# Reshaping a nanobody against an alpha/beta fold hydrolase

The surface this nanobody covers is mostly loops, bordered by helices and a short stretch of strand, with aromatic, polar and charged side chains close together. It belongs to an alpha/beta fold hydrolase from Streptomycetaceae, possibly one domain of a larger protein. All structures and binding effects here are computed, not measured.

Target sequence: MPALHHLLTSDADIAFWDEGEGDAVLLVHGSFGADWFAPLAGLLPGLRVVRTHRAGYGRSRDRSGRLSVTGHTRHLAEVLGAQGIGQAHVVGHSTGGTHALQLAAAHPGIVRSMVLVEAALP

Starting nanobody: QVQLVESGGGLVQAGGSLRLSCAASGSGVSIIDAGWYRQAPGKQRDFLAVIYSSGTTYYADSVKGRFTISRDNAKNTAYLQMNSLKVEDTAVYYCAAGIFDNYLNLYWGQGTQVTVSS

In silico complex, binder last:
Amino acid sequence: MPALHHLLTSDADIAFWDEGEGDAVLLVHGSFGADWFAPLAGLLPGLRVVRTHRAGYGRSRDRSGRLSVTGHTRHLAEVLGAQGIGQAHVVGHSTGGTHALQLAAAHPGIVRSMVLVEAALP
Amino acid sequence: QVQLVESGGGLVQAGGSLRLSCAASGSGVSIIDAGWYRQAPGKQRDFLAVIYSSGTTYYADSVKGRFTISRDNAKNTAYLQMNSLKVEDTAVYYCAAGIFDNYLNLYWGQGTQVTVSS
């Protein structure tokens, strides 16, 4: 069973999984299905796979009351930083794709490549 | 600011049809993705269907083939066409949507009652 971790930030409690070795991949869920990527996370041999529940979803708590896109994006960067990951490939689904794009814009150099699935852009 | 307004619920005979609507309102808002859930008394809220901005849809097995989710982006509205209704479809139906705003959180409607009589 993959081990569940928690990162306490200034404004949230972020549940995440960090499994495997190799190049890091961050999986970012959308608005429908906090565990949407869980089946895929178990099928990526040779990669270090990081999967989160964004604040207010699944096992994560939003302590701020209402997080913005920037707040959700900051949590992604904080999880990667806490796990010692300087760069990751990022896969985003739906609104998770928007957060992946904002991560690349707000934190230059942290996103190595990007796959967007069903993403809608503003 | 953002509101989801459900309509189209009511009483219907078994075998009948209903069409639920979910309109998103607010200045400058548009739906990214939308879904429908239902909750019968004493039960957990169950996922029914989702439609993404691409038009891709997914359905729960219990309603596949009977329910159709669709959207009209010009009206900022999602629909659930419910055919071949059964007594066990009786529930409060909830719309949920991801909205293009500064938050990208999931928004919920207040729910609309659907009652299917035998």

Residues are numbered sequentially along each chain, without an antibody numbering scheme. Each round modifies the current lead, the best design so far, and is judged against it.

## Round 1: T56D+D101Q

Is T56D+D101Q likely to harm binding? Yes, it is predicted to be harmful. The replacements add a negative charge to the binder's CDR2 and remove one from CDR3. Neither this variant nor the starting design docks reliably, so contacts offer no explanation.

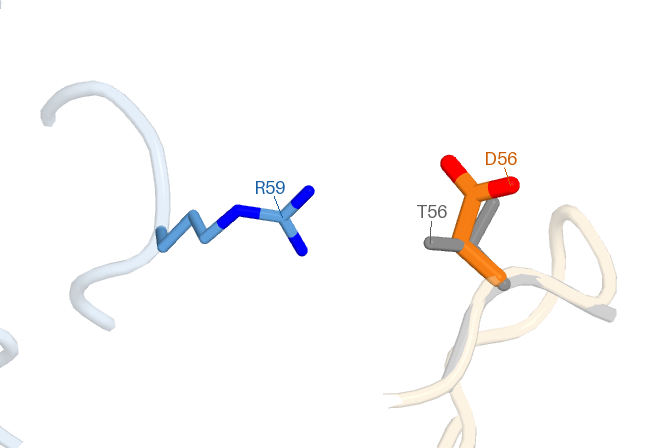
T56D near target Arg59, with the old binder laid onto the new pose; in close-ups the old side chain is gray, the new one orange and target residues blue. Each close-up shows one of several predicted models, with close polar atoms joined by dashes; the text goes by what most predictions agree on, which may be fewer bonds.

## Round 2: Y58R

Does predicted binding rise after Y58R? No, it stays about flat. A flexible, positively charged side chain takes the place of an aromatic ring in CDR2, but the binder's position remains uncertain. The starting design is still the current lead.

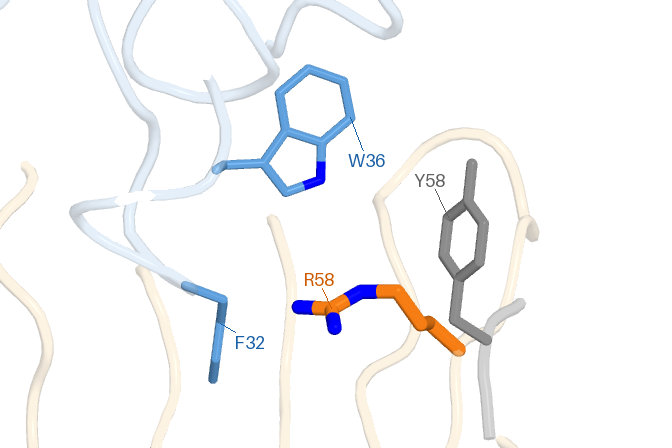
Y58R beside target Phe32 and Trp36.

## Round 3: N105W

Relative to the current lead, would N105W be expected to raise or lower binding? Lower it, most likely. Tryptophan gives CDR3 a large ring where there was a small amide, yet no dependable pose emerges to show why it fares worse.

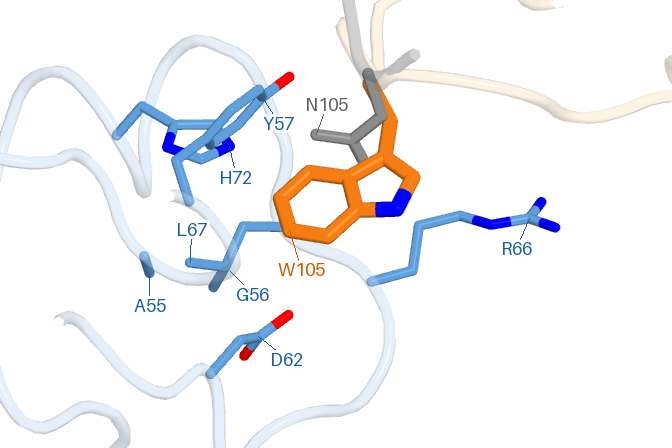
N105W near target Tyr57, Asp62, Arg66 and Leu67.

## Round 4: G35Y

Is it fair to say that G35Y outperforms the current lead in predicted binding? No, it underperforms. Glycine in CDR1 has no side chain, so tyrosine needs considerable new room. Crowding is plausible, though neither model is settled enough to confirm it.

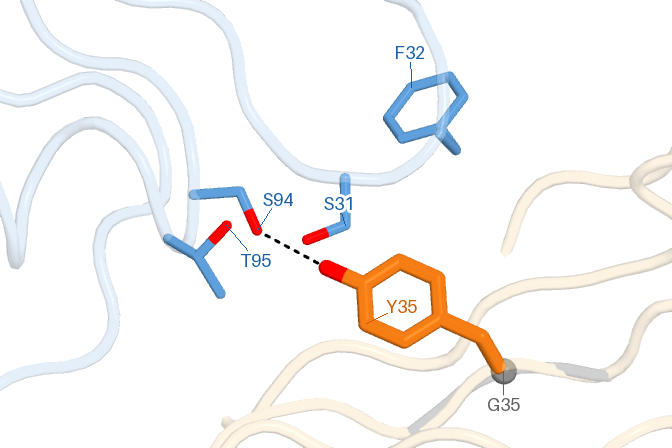
G35Y near target Ser31, Phe32, Ser94 and Thr95, with the old binder laid onto the new pose.

## Round 5: G98E

Does G98E retain, exceed or fall short of the current lead's predicted binding? It exceeds it, and becomes the current lead.

For the first time the binder has a well-defined pose. Its new Glu98, in CDR3, forms a salt bridge with target Arg54, hydrogen-bonds to Ser31, Tyr57 and Thr95, and rests against Ser31 and Tyr57. A carboxylate suits this cluster of hydroxyl groups beside a positive charge, and probably anchors the binder there.

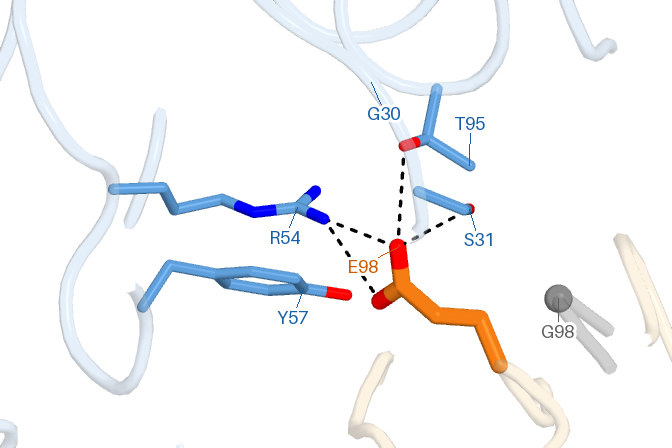
G98E among target Ser31, Arg54, Tyr57 and Thr95.

## Round 6: Y52T+A97F

Does predicted binding survive Y52T+A97F intact? No, it weakens. In the current lead, CDR2's Tyr52 lies against target His93 and Ser94, while CDR3's Ala97 grazes target Phe32. The variant cannot be placed reliably. Shrinking the first side chain may cost packing and enlarging the second may crowd the interface, but their effects cannot be separated.

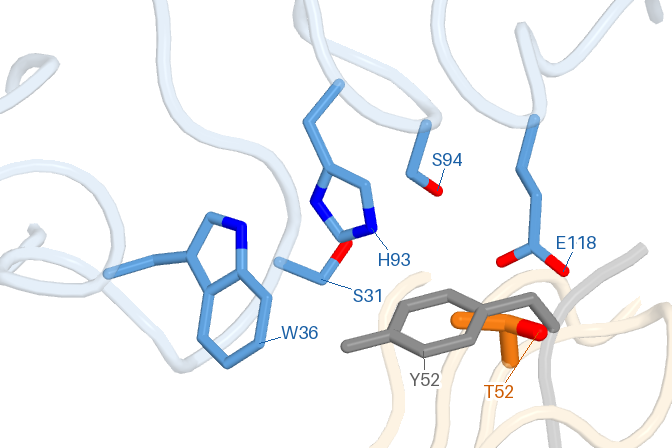
Y52T near target His93, Ser94 and Glu118.

## Round 7: G35Y+Y107E

Is G35Y+Y107E likely to be harmful to binding? Yes, severely so in the prediction. Binder Gly35 sits just within reach of target Phe32, and Tyr107 in CDR3 hydrogen-bonds to target Arg66. Glutamate might seem a natural partner for that arginine, but the defined pose disappears. Since G35Y also did poorly alone, it is a suspect, although Y107E may contribute.

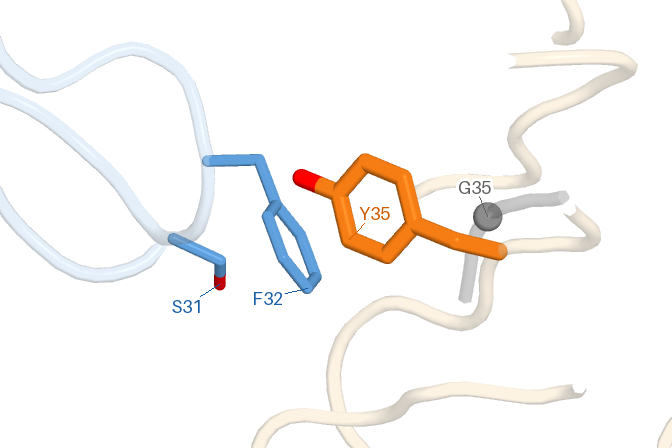
G35Y beside target Ser31 and Phe32.

## Round 8: S54D+E98V

Does modelled binding rise after S54D+E98V? No, it falls sharply, and the pose becomes uncertain. Valine cannot reproduce binder Glu98's salt bridge to target Arg54 or its hydrogen bonds. Meanwhile, CDR2's Ser54 lay against target Glu118, where an aspartate would bring like charges together. Round 5 makes the lost glutamate a likely cause, but both replacements could hurt.

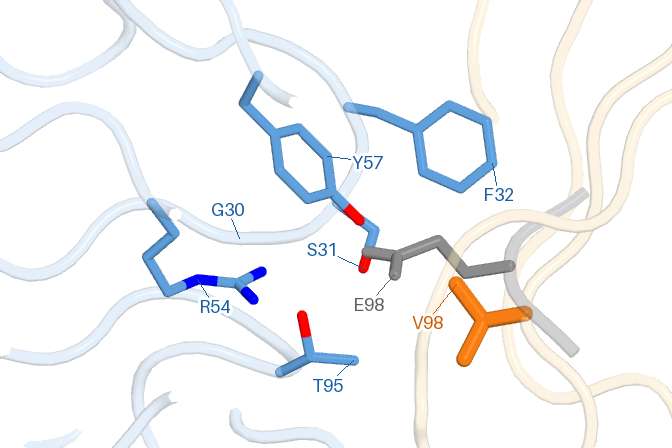
E98V among target Ser31, Arg54, Tyr57 and Thr95.

## Round 9: Y52L+Y58F

Would Y52L+Y58F be expected to raise or lower binding relative to the current lead? Lower it, most likely. Binder Tyr52 packs against target His93 and Ser94, and binder Tyr58 against target Trp36. Both replacements keep hydrophobic bulk while dropping a hydroxyl. The variant has no trustworthy pose, leaving it unclear which change matters.

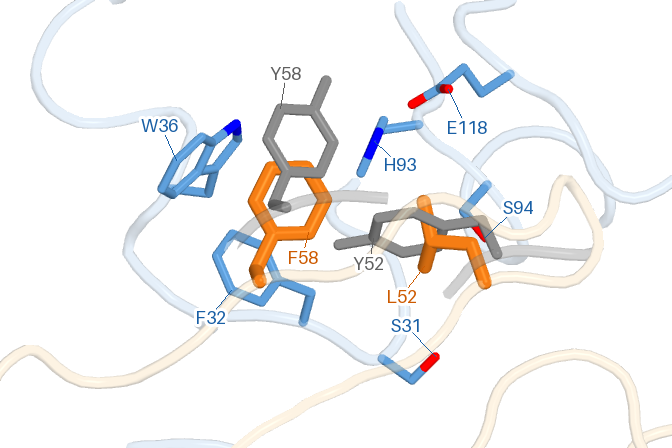
Y52L+Y58F near target Trp36, His93, Ser94 and Glu118.

## Round 10: S54V+L106F

Can S54V+L106F be said to outperform the current lead in predicted binding? Yes, it does, and both replacements are carried forward.

Binder Val54 meets target Glu118 as serine did, and Phe106 in CDR3 keeps leucine's contacts with target Phe32 and Tyr57. An aromatic ring may fit better between those aromatic neighbours, though neither replacement is tested alone. Nearby, binder Leu104 shifts from target Thr95 to His72, and binder Glu98 stops packing against Tyr57.

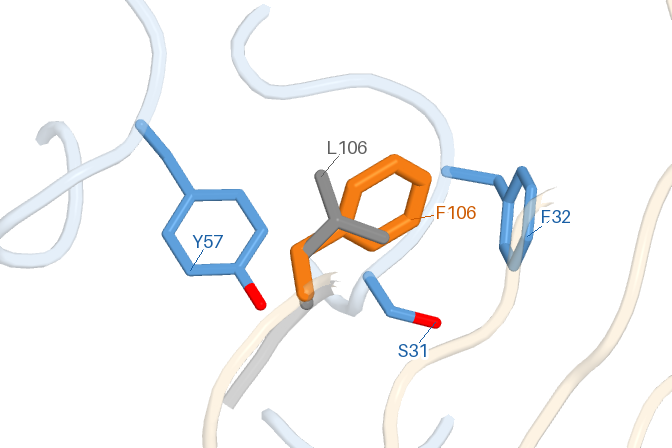
L106F beside target Ser31, Phe32 and Tyr57.

## Round 11: F100L

Does F100L retain, exceed or fall short of the current lead's modelled binding? It exceeds it and takes over as the current lead. Phe100 in CDR3 only brushes target Pro122, whereas leucine packs against it. The smaller, more flexible side chain seems to settle better on the proline's nonpolar ring.

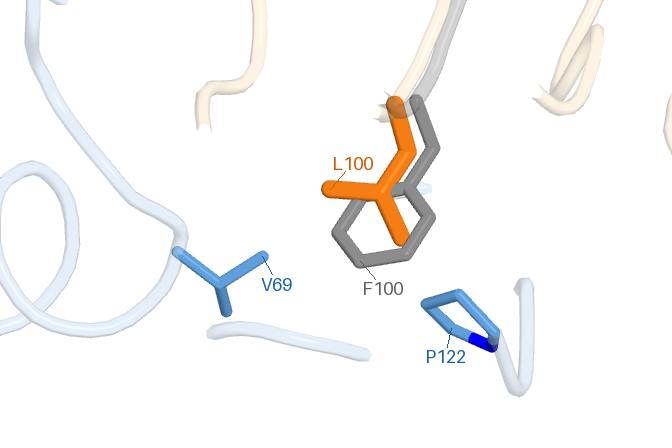
F100L near target Val69 and Pro122.

## Round 12: D33T

Does binding come through D33T intact in the model? No, it weakens greatly. Asp33 in CDR1 hydrogen-bonds to target Ser31 and Ser94 and packs against Ser31 and Phe32. Threonine preserves all of this except the bond to Ser94. The size of the loss suggests that a carboxylate spanning the serines matters much more than the packing.

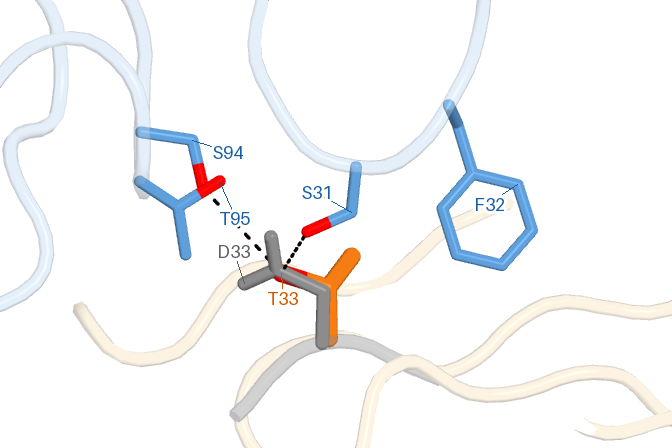
D33T among target Ser31, Phe32, Ser94 and Thr95.

## Round 13: D33L+Y58G

Is D33L+Y58G likely to damage binding? Yes, the predicted damage is large, and no reliable pose remains. Leucine resembles binder Asp33 in shape but cannot hydrogen-bond to the target's serines. Glycine removes binder Tyr58, which in the current lead touches and hydrogen-bonds to target Glu118. Round 12 suggests that losing aspartate could be enough, though glycine's share is unknown.

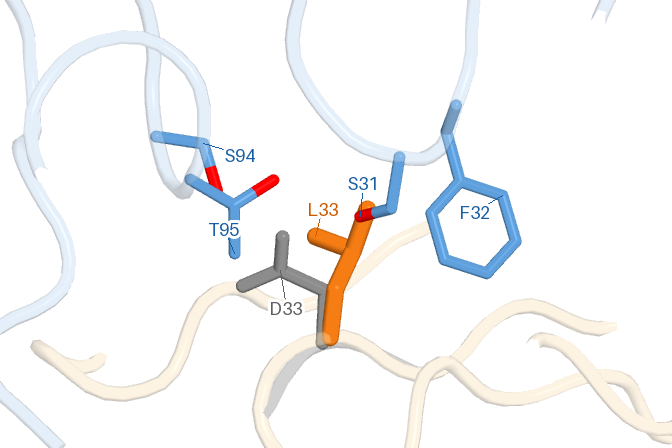
D33L near target Ser31, Phe32 and Ser94, with the variant laid onto the earlier design's pose.

## Round 14: A97Y+F106W

Does computed binding rise after A97Y+F106W? No, it drops steeply. Binder Ala97 lightly touches target Phe32, and binder Phe106 lies against Phe32 and Tyr57. Enlarging both may overfill this space, which would account for the loss of a clear pose. Round 6 also put a ring at position 97 and fared poorly, but neither round isolates it.

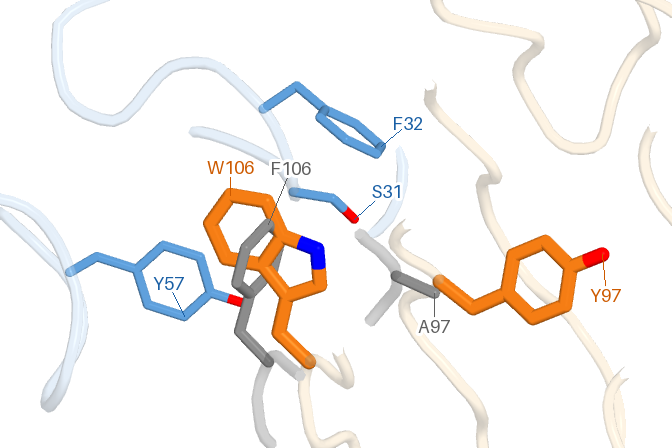
A97Y+F106W around target Ser31, Phe32 and Tyr57.

## Round 15: T56Y

Compared with the current lead, should T56Y raise or lower binding? Lower it substantially, by the prediction. Thr56 in CDR2 both touches and hydrogen-bonds to target Glu118. Tyrosine keeps the contact but loses the bond, probably because its hydroxyl sits too far from the binder's backbone to meet the carboxylate.

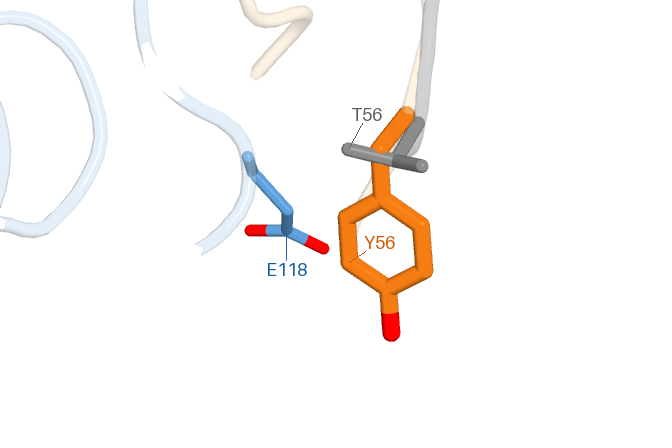
T56Y beside target Glu118.

## Round 16: Y52F+T56S

Is it accurate to say that Y52F+T56S outperforms the current lead? No, predicted binding is on par, and the current lead stays.

Binder Phe52 maintains the packing on target His93 and Ser94 and adds Glu118, while binder Phe106 gains contact with target Ser31. Binder Ser56 no longer packs against Glu118 but still hydrogen-bonds to it. Together with round 15, this suggests that a short hydroxyl-bearing side chain is what counts at position 56.

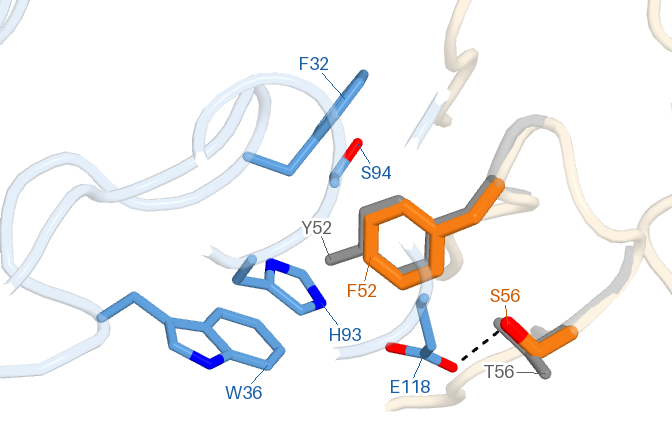
Y52F+T56S near target His93, Ser94 and Glu118.

## Round 17: Y52L+S53E

Does Y52L+S53E retain, exceed or fall short of the current lead's expected binding? It retains it, without displacing the current lead.

Binder Leu52 gives up target His93 and Ser94 for Glu118. Next door in CDR2, Ser53 only skimmed target Ala119 and Ala120, whereas glutamate packs on Ala120 and hydrogen-bonds to the backbone of Leu121. These gains may offset the lost ring, which could explain why Y52L fares better here than in round 9.

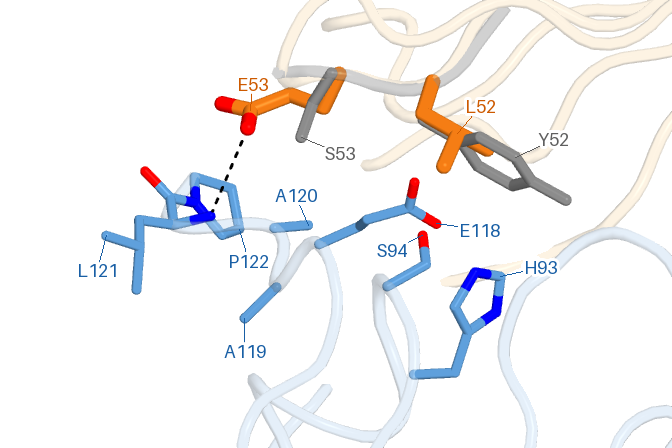
Y52L+S53E near target His93, Ser94, Glu118, Ala120 and Leu121.

## Round 18: Y58R+N105Q

Does predicted binding survive Y58R+N105Q intact? Yes, and it improves, making this variant the current lead.

The contacts do not explain the gain. Binder Arg58 loses tyrosine's packing and hydrogen bond with target Glu118 and just reaches Trp36. Binder Gln105 loses asparagine's hydrogen bond to the backbone of target Gly65, and only skirts Tyr57, Asp62 and Gly65. Y58R alone was neutral in round 2, but that design lacked a settled pose, so neither replacement can claim the credit.

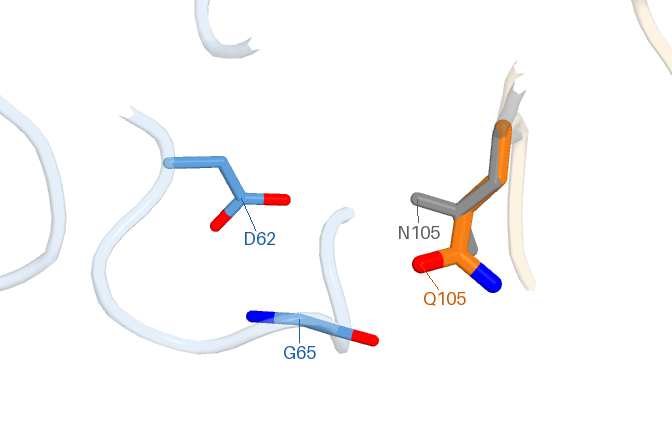
N105Q near target Asp62 and Gly65.

## Round 19: L100I+L104F

Is L100I+L104F likely to hurt binding? Yes, it is predicted to, so neither replacement is kept.

Binder Ile100 still packs on target Pro122. In CDR3, Phe104 preserves leucine's backbone hydrogen bonds to target Leu67 and His72 and its packing on Val69 and His72, while adding Ser68, Thr95 and His99. Binder Phe106 also reaches target Ser31. The extra contacts do not account for the decline; the ring may be a strained fit, or isoleucine's branching may suit the loop less well.

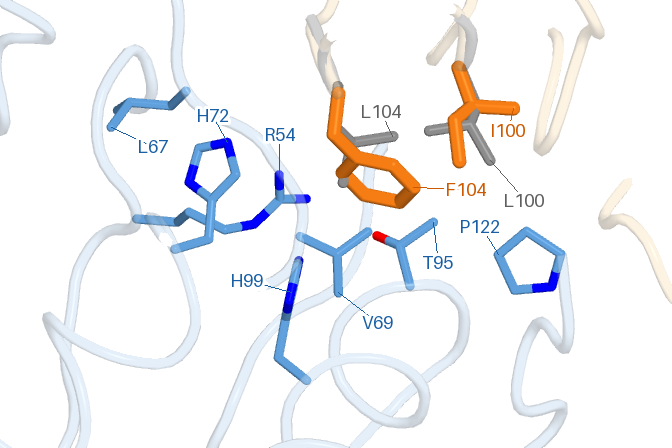
L100I+L104F near target Leu67, Val69, His72, His99 and Pro122.

## The final design and the target's preferences

The best design overall comes from round 18 and carries S54V+Y58R+G98E+F100L+N105Q+L106F. It has a confidently modelled interface and far better predicted binding than the start.

Final nanobody: QVQLVESGGGLVQAGGSLRLSCAASGSGVSIIDAGWYRQAPGKQRDFLAVIYSVGTTRYADSVKGRFTISRDNAKNTAYLQMNSLKVEDTAVYYCAAEILDNYLQFYWGQGTQVTVSS

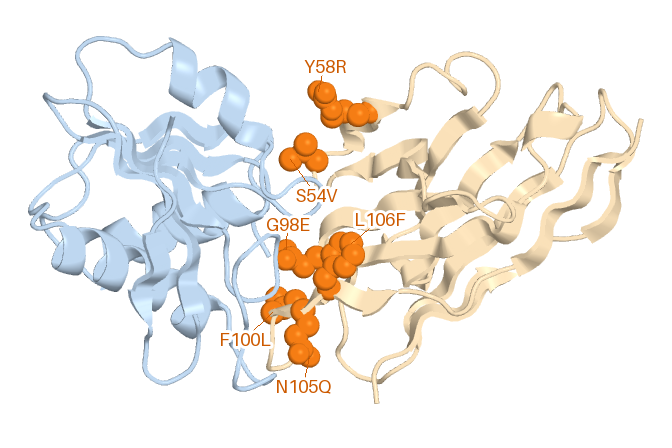
The whole final complex, with the target pale blue, the binder pale orange and side chains that differ from the start as orange spheres.

The predictions favor precisely placed polar groups. Binder Glu98 supplies a carboxylate to target Arg54, Ser31, Tyr57 and Thr95, and binder Asp33 spans target Ser31 and Ser94. Position 56 appears to need a short hydroxyl-bearing side chain, threonine or serine, for target Glu118.

Around these, the models favor moderately sized hydrophobic residues: binder Leu100 on target Pro122, Leu104 on Val69 and His72 with its backbone paired to Leu67, and Phe106 against Phe32 and Tyr57. Binder Tyr37, Val50 and Ala96 also enclose target Phe32, while binder Ile32 meets Thr95 and Tyr103 meets Arg66 and Leu67. Binder position 52 accepts tyrosine or, in the pairing tested, phenylalanine against target His93 and Ser94.

The predictions argue against removing the carboxylate at binder position 33 or 98, and against tyrosine at 35 or 56. Rings at 97, tryptophan at 106 and an acid at 54 are also suspect, though each was tested only alongside another replacement.